# Side-chain variation in a minibinder against Gp53

A lone tryptophan stood out in the binding site of Gp53, a largely helical surface rich in arginine. A 94-residue minibinder covered this surface mainly with its strands and loops. All structures and binding effects described here were computed, and none was measured.

Target sequence: MTTIDITTLTTIERSIILYAESCSVDYGGLLEGMRMNDDDLTALRKFQDAGLLSFGRIPAKLLGPLSDFGRKPTYWITFTDDAWQLAHALRRQRAARGSASRTKVDEVLAEREAA

Starting binder sequence: MSYEEAVRLVKRILERLGYDEREVLRPRRVASNIIVLASVPLKSRSGRDYIVTFHLFEEDGEYEVYVSFIPQGGGFSDESEIDIDAEDLEERLR

Each variant was made from, and compared with, the incumbent, the best design up to that point. Edits always refer to the binder.

(1) Per the model, L42D moved binding neither up nor down. On strand 2, leucine had rested against target R112, and aspartate kept that contact while adding a salt bridge. The cost of desolvating the charges may have offset their attraction. The starting design remained the incumbent.

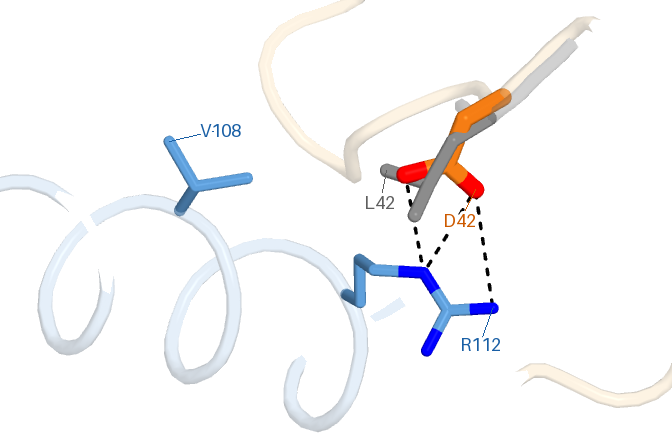
L42D beside target V108 and R112, with the old side chain gray, the new one orange and target residues blue. Here and below, any dashes link polar atoms that lie close in one sampled model; the text goes by what most predictions agree on, which may be fewer bonds.

(2) The S44Y and D88E variant was predicted to bind more strongly and became the incumbent. The loop tyrosine gave up serine's hydrogen bond to target E111 but lay against both E111 and R112. On helix 2, glutamate preserved the salt bridge to target R102. Broader packing may have helped, although neither edit was tested alone.

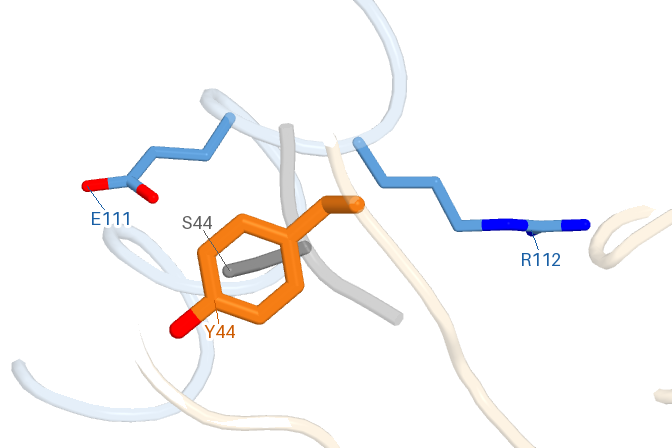
S44Y beside target E111 and R112.

(3) L42I with G74D made what was expected to be a poorer binder, and both were dropped. Isoleucine still met target R112, whereas the loop aspartate lost glycine's backbone hydrogen bond to target R35. The contacts did not establish which edit was responsible.

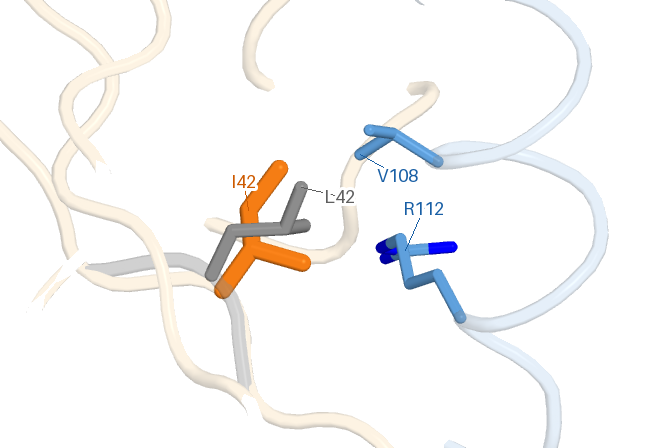
L42I with target V108 and R112.

(4) Once Y44K and S77Q were in the sequence, computed affinity was essentially unchanged, so the incumbent stood. Lysine left target R112 and hydrogen-bonded to the backbone of target V108. Loop residue 77, which had only grazed target S15, now bonded to target D40. The new polar contacts brought no evident net benefit.

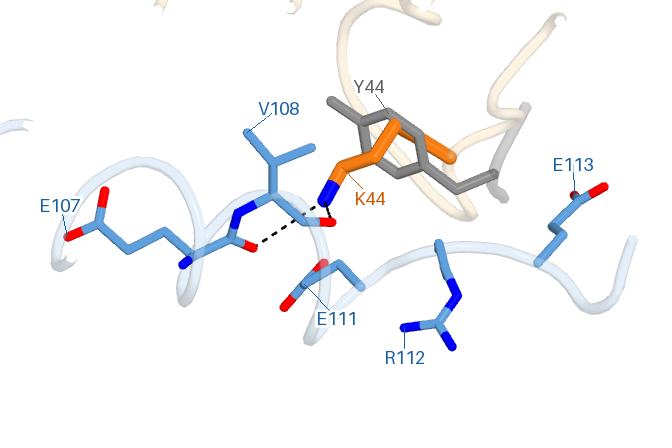
Y44K among target V108, E111 and R112.

(5) Against the target, the Y66E and I84M form performed worse in the model and was set aside. On strand 4, tyrosine had contacted target H88, R91 and R92 and hydrogen-bonded to the histidine; glutamate reached only target R92, forming a salt bridge. On strand 5, methionine kept target V105 and added R102. Losing the ring's broad coverage was a plausible, unconfirmed cause.

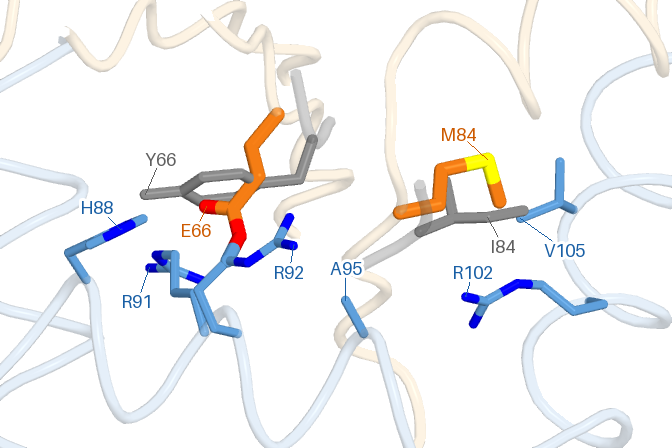
Y66E and I84M with target H88, R91, R92, R102 and V105.

(6) Introduced together, E79A and I84K severely compromised predicted affinity and were discarded. Lysine lost isoleucine's contact with target V105, and the binder shifted, breaking hydrogen bonds to target V25, D81 and W84. Loop residue 79 moved from the fringe of target K104 to target S15, I16 and R35. A charge at a hydrophobic contact may have unsettled the pose.

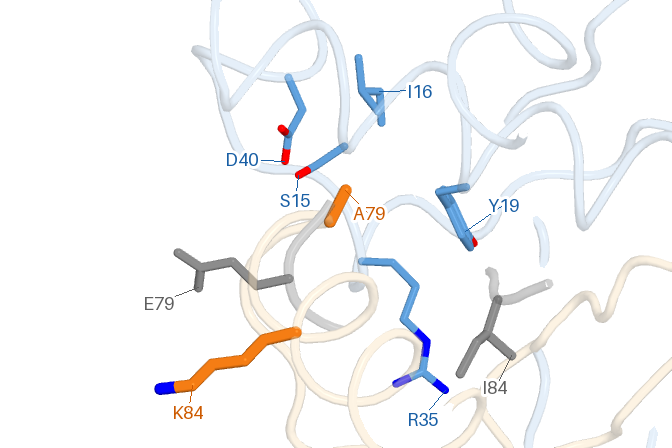
E79A and I84K with target S15, I16 and R35, the old binder laid onto the new pose.

(7) After D78E, modelled binding moved upward, and the edit was carried forward. The loop aspartate had formed a salt bridge with target R94 alone. Glutamate bridged both target R14 and R94, lay against target L18 and made a backbone hydrogen bond to the latter arginine. One extra methylene apparently let the same charge reach two partners.

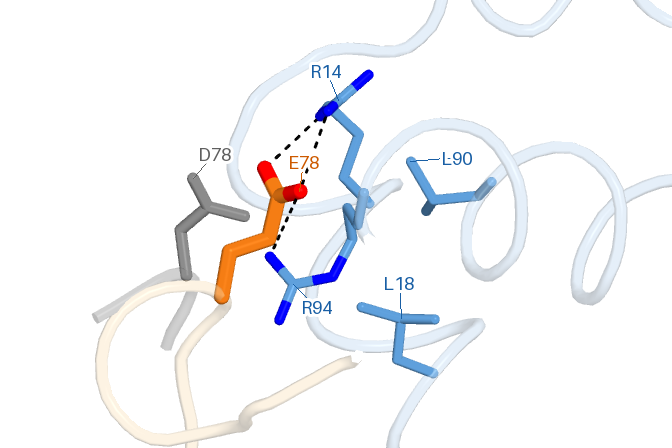
D78E among target R14, L18 and R94.

(8) The Y44S, E81F and D85Y variant was expected to bind more strongly and replaced the incumbent. Loop residue 81 traded a salt bridge with target R91 for packing against target L18 and Y19. On strand 5, tyrosine covered target A95 and A96, where aspartate had scarcely reached. The restored serine at 44 retained little contact. New nonpolar burial probably explained the gain, but no single edit could be credited.

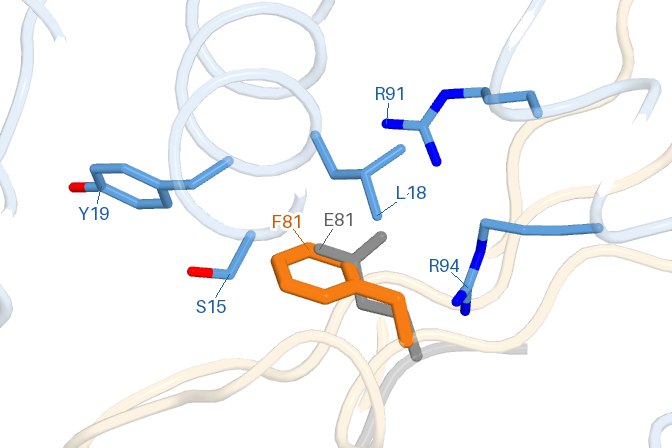
E81F with target L18, Y19, R91 and R94.

(9) F57W with G74E gave a binder predicted to be on par with the incumbent, which was retained. On strand 3, tryptophan added target H88 to the existing contact with target R92. Glutamate at 74 lost the bond to target R35, as aspartate had in variant 3, so that bond was either dispensable or compensated here.

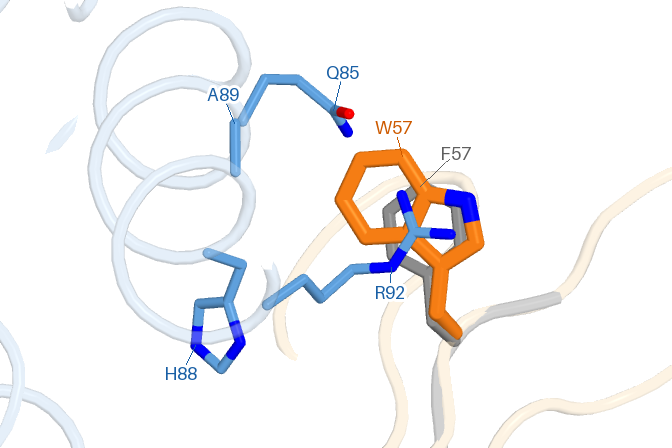
F57W beside target H88 and R92.

(10) With F76Q in place, computed affinity was lower, and the edit was rejected. The loop phenylalanine had spanned target S15, I16, Y19 and R35, while glutamine kept only the last two. This partly hydrophobic patch seemed better served by a phenyl ring than by a flexible amide.

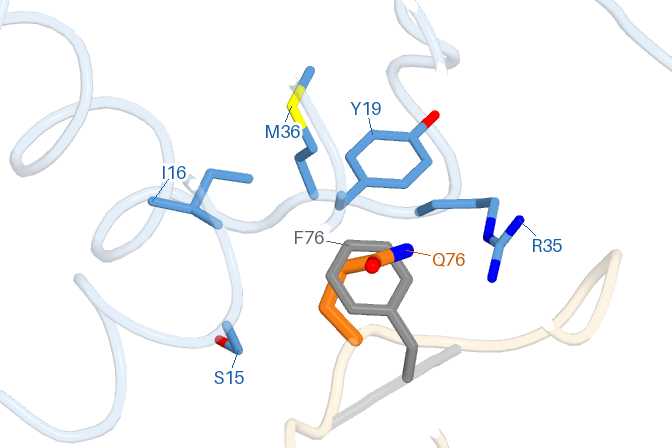
F76Q among target S15, I16, Y19 and R35.

(11) The form carrying S32N, I51H and D83Q fared worse in the prediction and was not kept. Loop residue 32 lost its hydrogen bonds to target D81, while histidine on strand 3 gained one to target D26. On strand 5, glutamine stayed against target R91 and R94 but surrendered both salt bridges. The missing charge was a reasonable suspect, though not isolated.

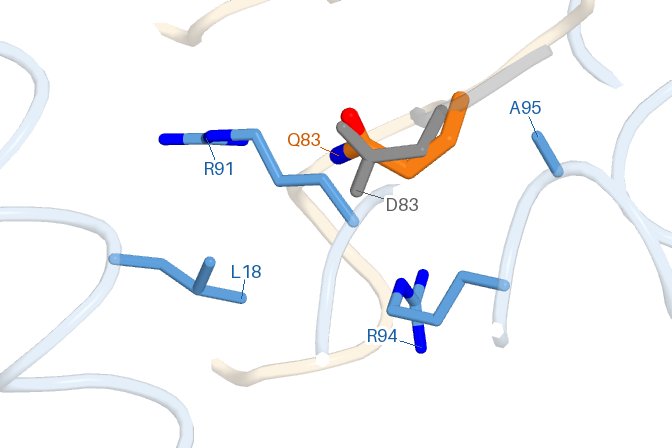
D83Q with target R91, R94 and A95.

(12) Placed in the binder, R45K and Y50F reduced modelled affinity, leaving the incumbent in place. The loop lysine leaned on target E111 instead of A114 and A115. On strand 3, phenylalanine met target V108 just as tyrosine had. These modest changes did not clearly explain the result.

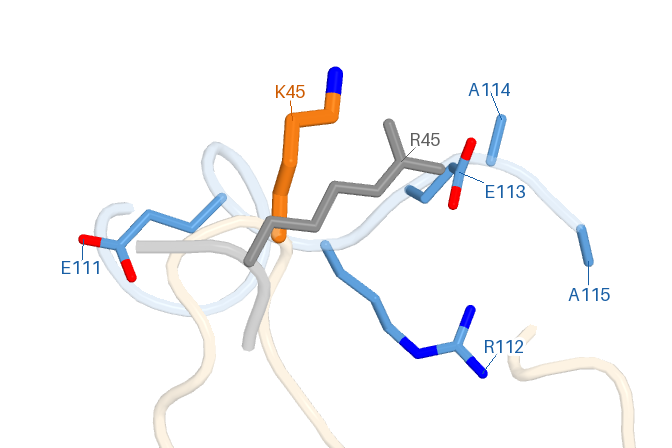
R45K beside target E111, A114 and A115.

(13) Following R28A, Q72N and F81Y, predicted binding moved downward, and none was adopted. On strand 1, alanine lost the hydrogen bond to the backbone of target V25, while loop residue 72 kept its bond to target Y27. Tyrosine at 81 bonded to the backbone of target Y19 instead of packing against that residue. Its hydroxyl may have disturbed a nonpolar fit.

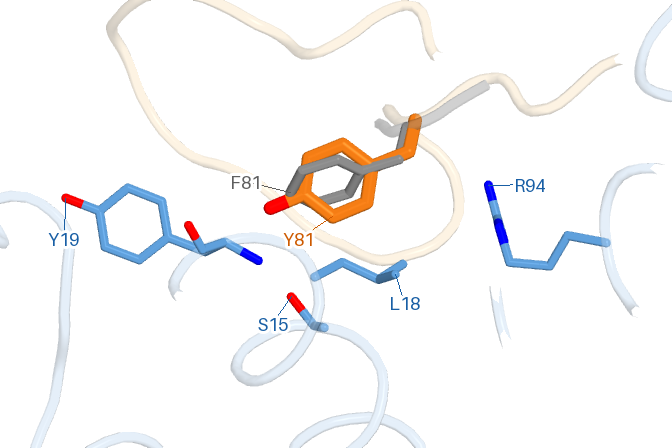
F81Y with target L18, Y19 and R94.

(14) The E78L variant was predicted to bind far more weakly and was discarded. The model could not place it reliably, so its contacts were unknown. Leucine cannot reproduce glutamate's salt bridges to target R14 and R94, which suggested that this charge anchored the loop.

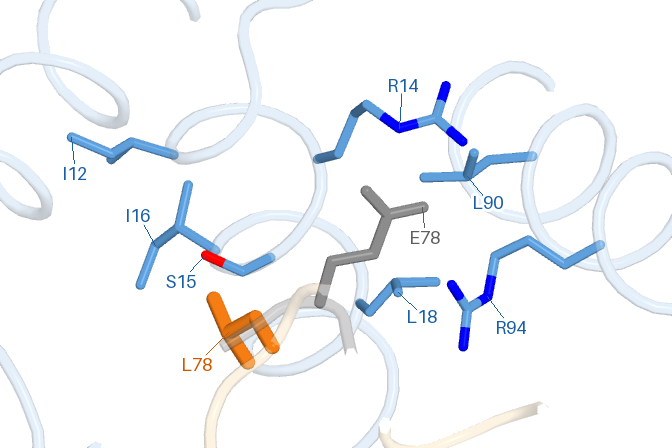
E78L near target R14 and R94, the variant laid onto the earlier design's pose.

(15) Q72R, E79N and I84A yielded a much poorer binder in the model, and the incumbent stood. Arginine kept the bond to target Y27 but approached the like charge of target R71. Asparagine lost a backbone bond to target K104, and alanine gave up most of isoleucine's packing against target S101, R102 and V105. Binder E78 also parted from target R14, so several losses may have accumulated.

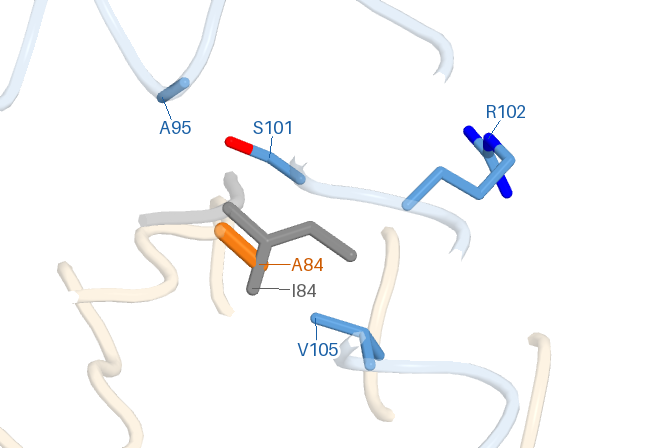
I84A among target S101, R102 and V105.

(16) Once F69V, G73F and F76W were present, expected affinity was lower, and all were dropped. On strand 4, valine exchanged target V105 and V108 for L109, while the loop phenylalanine at 73 gained target G70 and R71. Tryptophan at 76 lost target S15 and I16, as glutamine had, suggesting that shape mattered there as well as aromaticity.

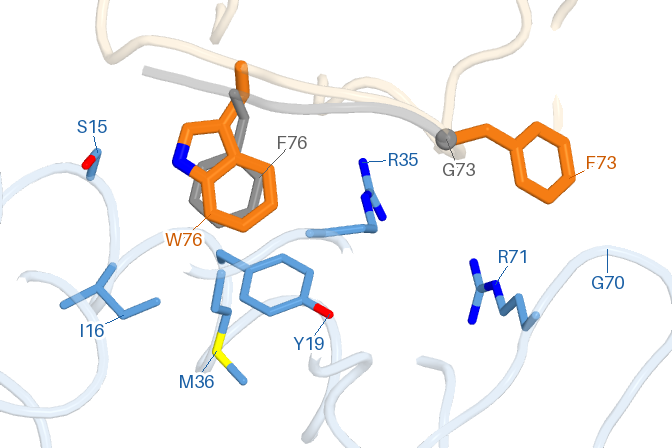
F76W and G73F with target S15, I16, Y19, R35, G70 and R71.

(17) Against the target, the R28P form performed on a par with the incumbent in the model and was not adopted. Proline removed the hydrogen bond to target V25, and binder S32 lost its bonds to target D81. These bonds thus appeared dispensable, pointing toward other causes in variants 11 and 13.

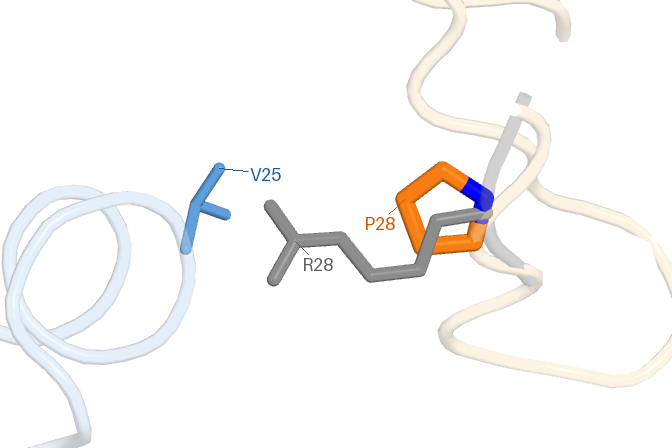
R28P beside target V25.

(18) Introduced alone, D83Y compromised predicted affinity and was rejected. Tyrosine retained packing against target R91, R94 and A95 and added L18, but both salt bridges disappeared. As with glutamine, contact seemed an inadequate substitute for negative charge.

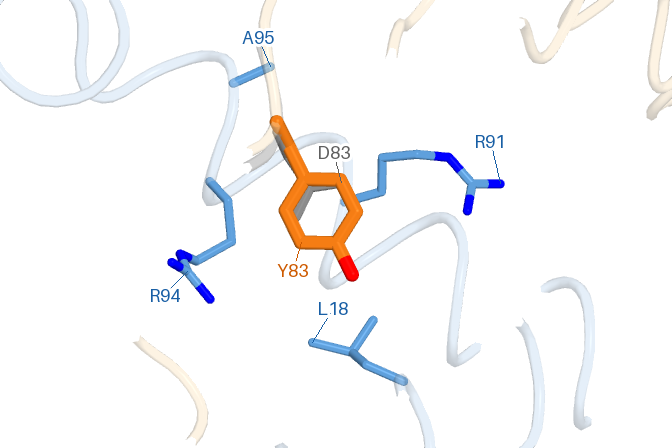
D83Y among target L18, R91, R94 and A95.

The best design overall was variant 8, which had a confidently modelled interface and was predicted to bind far better than the start. It carried D78E, E81F, D85Y and D88E, position 44 having returned to serine.

Final binder sequence: MSYEEAVRLVKRILERLGYDEREVLRPRRVASNIIVLASVPLKSRSGRDYIVTFHLFEEDGEYEVYVSFIPQGGGFSEESFIDIYAEELEERLR

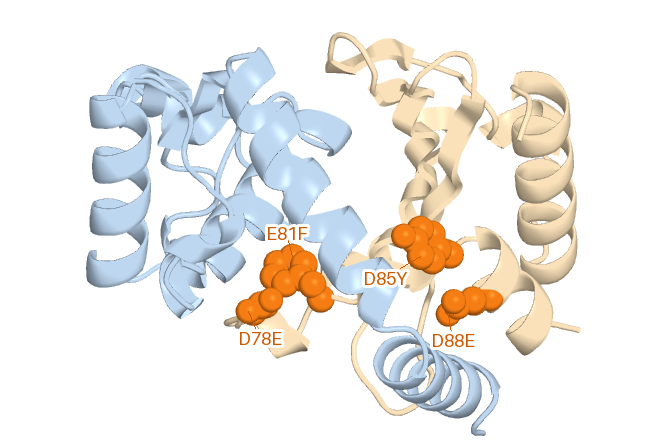
The final complex, with the target pale blue, the binder pale orange and side chains that differ from the start as orange spheres.

The predictions favored acidic side chains facing the target's arginines. Single edits supported glutamate at binder position 78, long enough to bridge target R14 and R94, and aspartate at binder position 83, paired with target R91 and R94. Beside these charges, they favored binder F76 against target I16 and Y19. Evidence from combined edits was less direct, but supported binder F81 on target L18 and Y19, binder Y66 across target H88 to R92, binder I84 on target V105, and binder Y85 over target A95 and A96.

The changes to avoid, according to the model, were neutral residues at binder positions 78 and 83, a polar or bulkier replacement at 76, and probably any loss of isoleucine at 84. An added salt bridge at 42 or the loss of a hydrogen bond at 28 made little predicted difference, so the placement of an interaction appeared to matter more than its mere presence.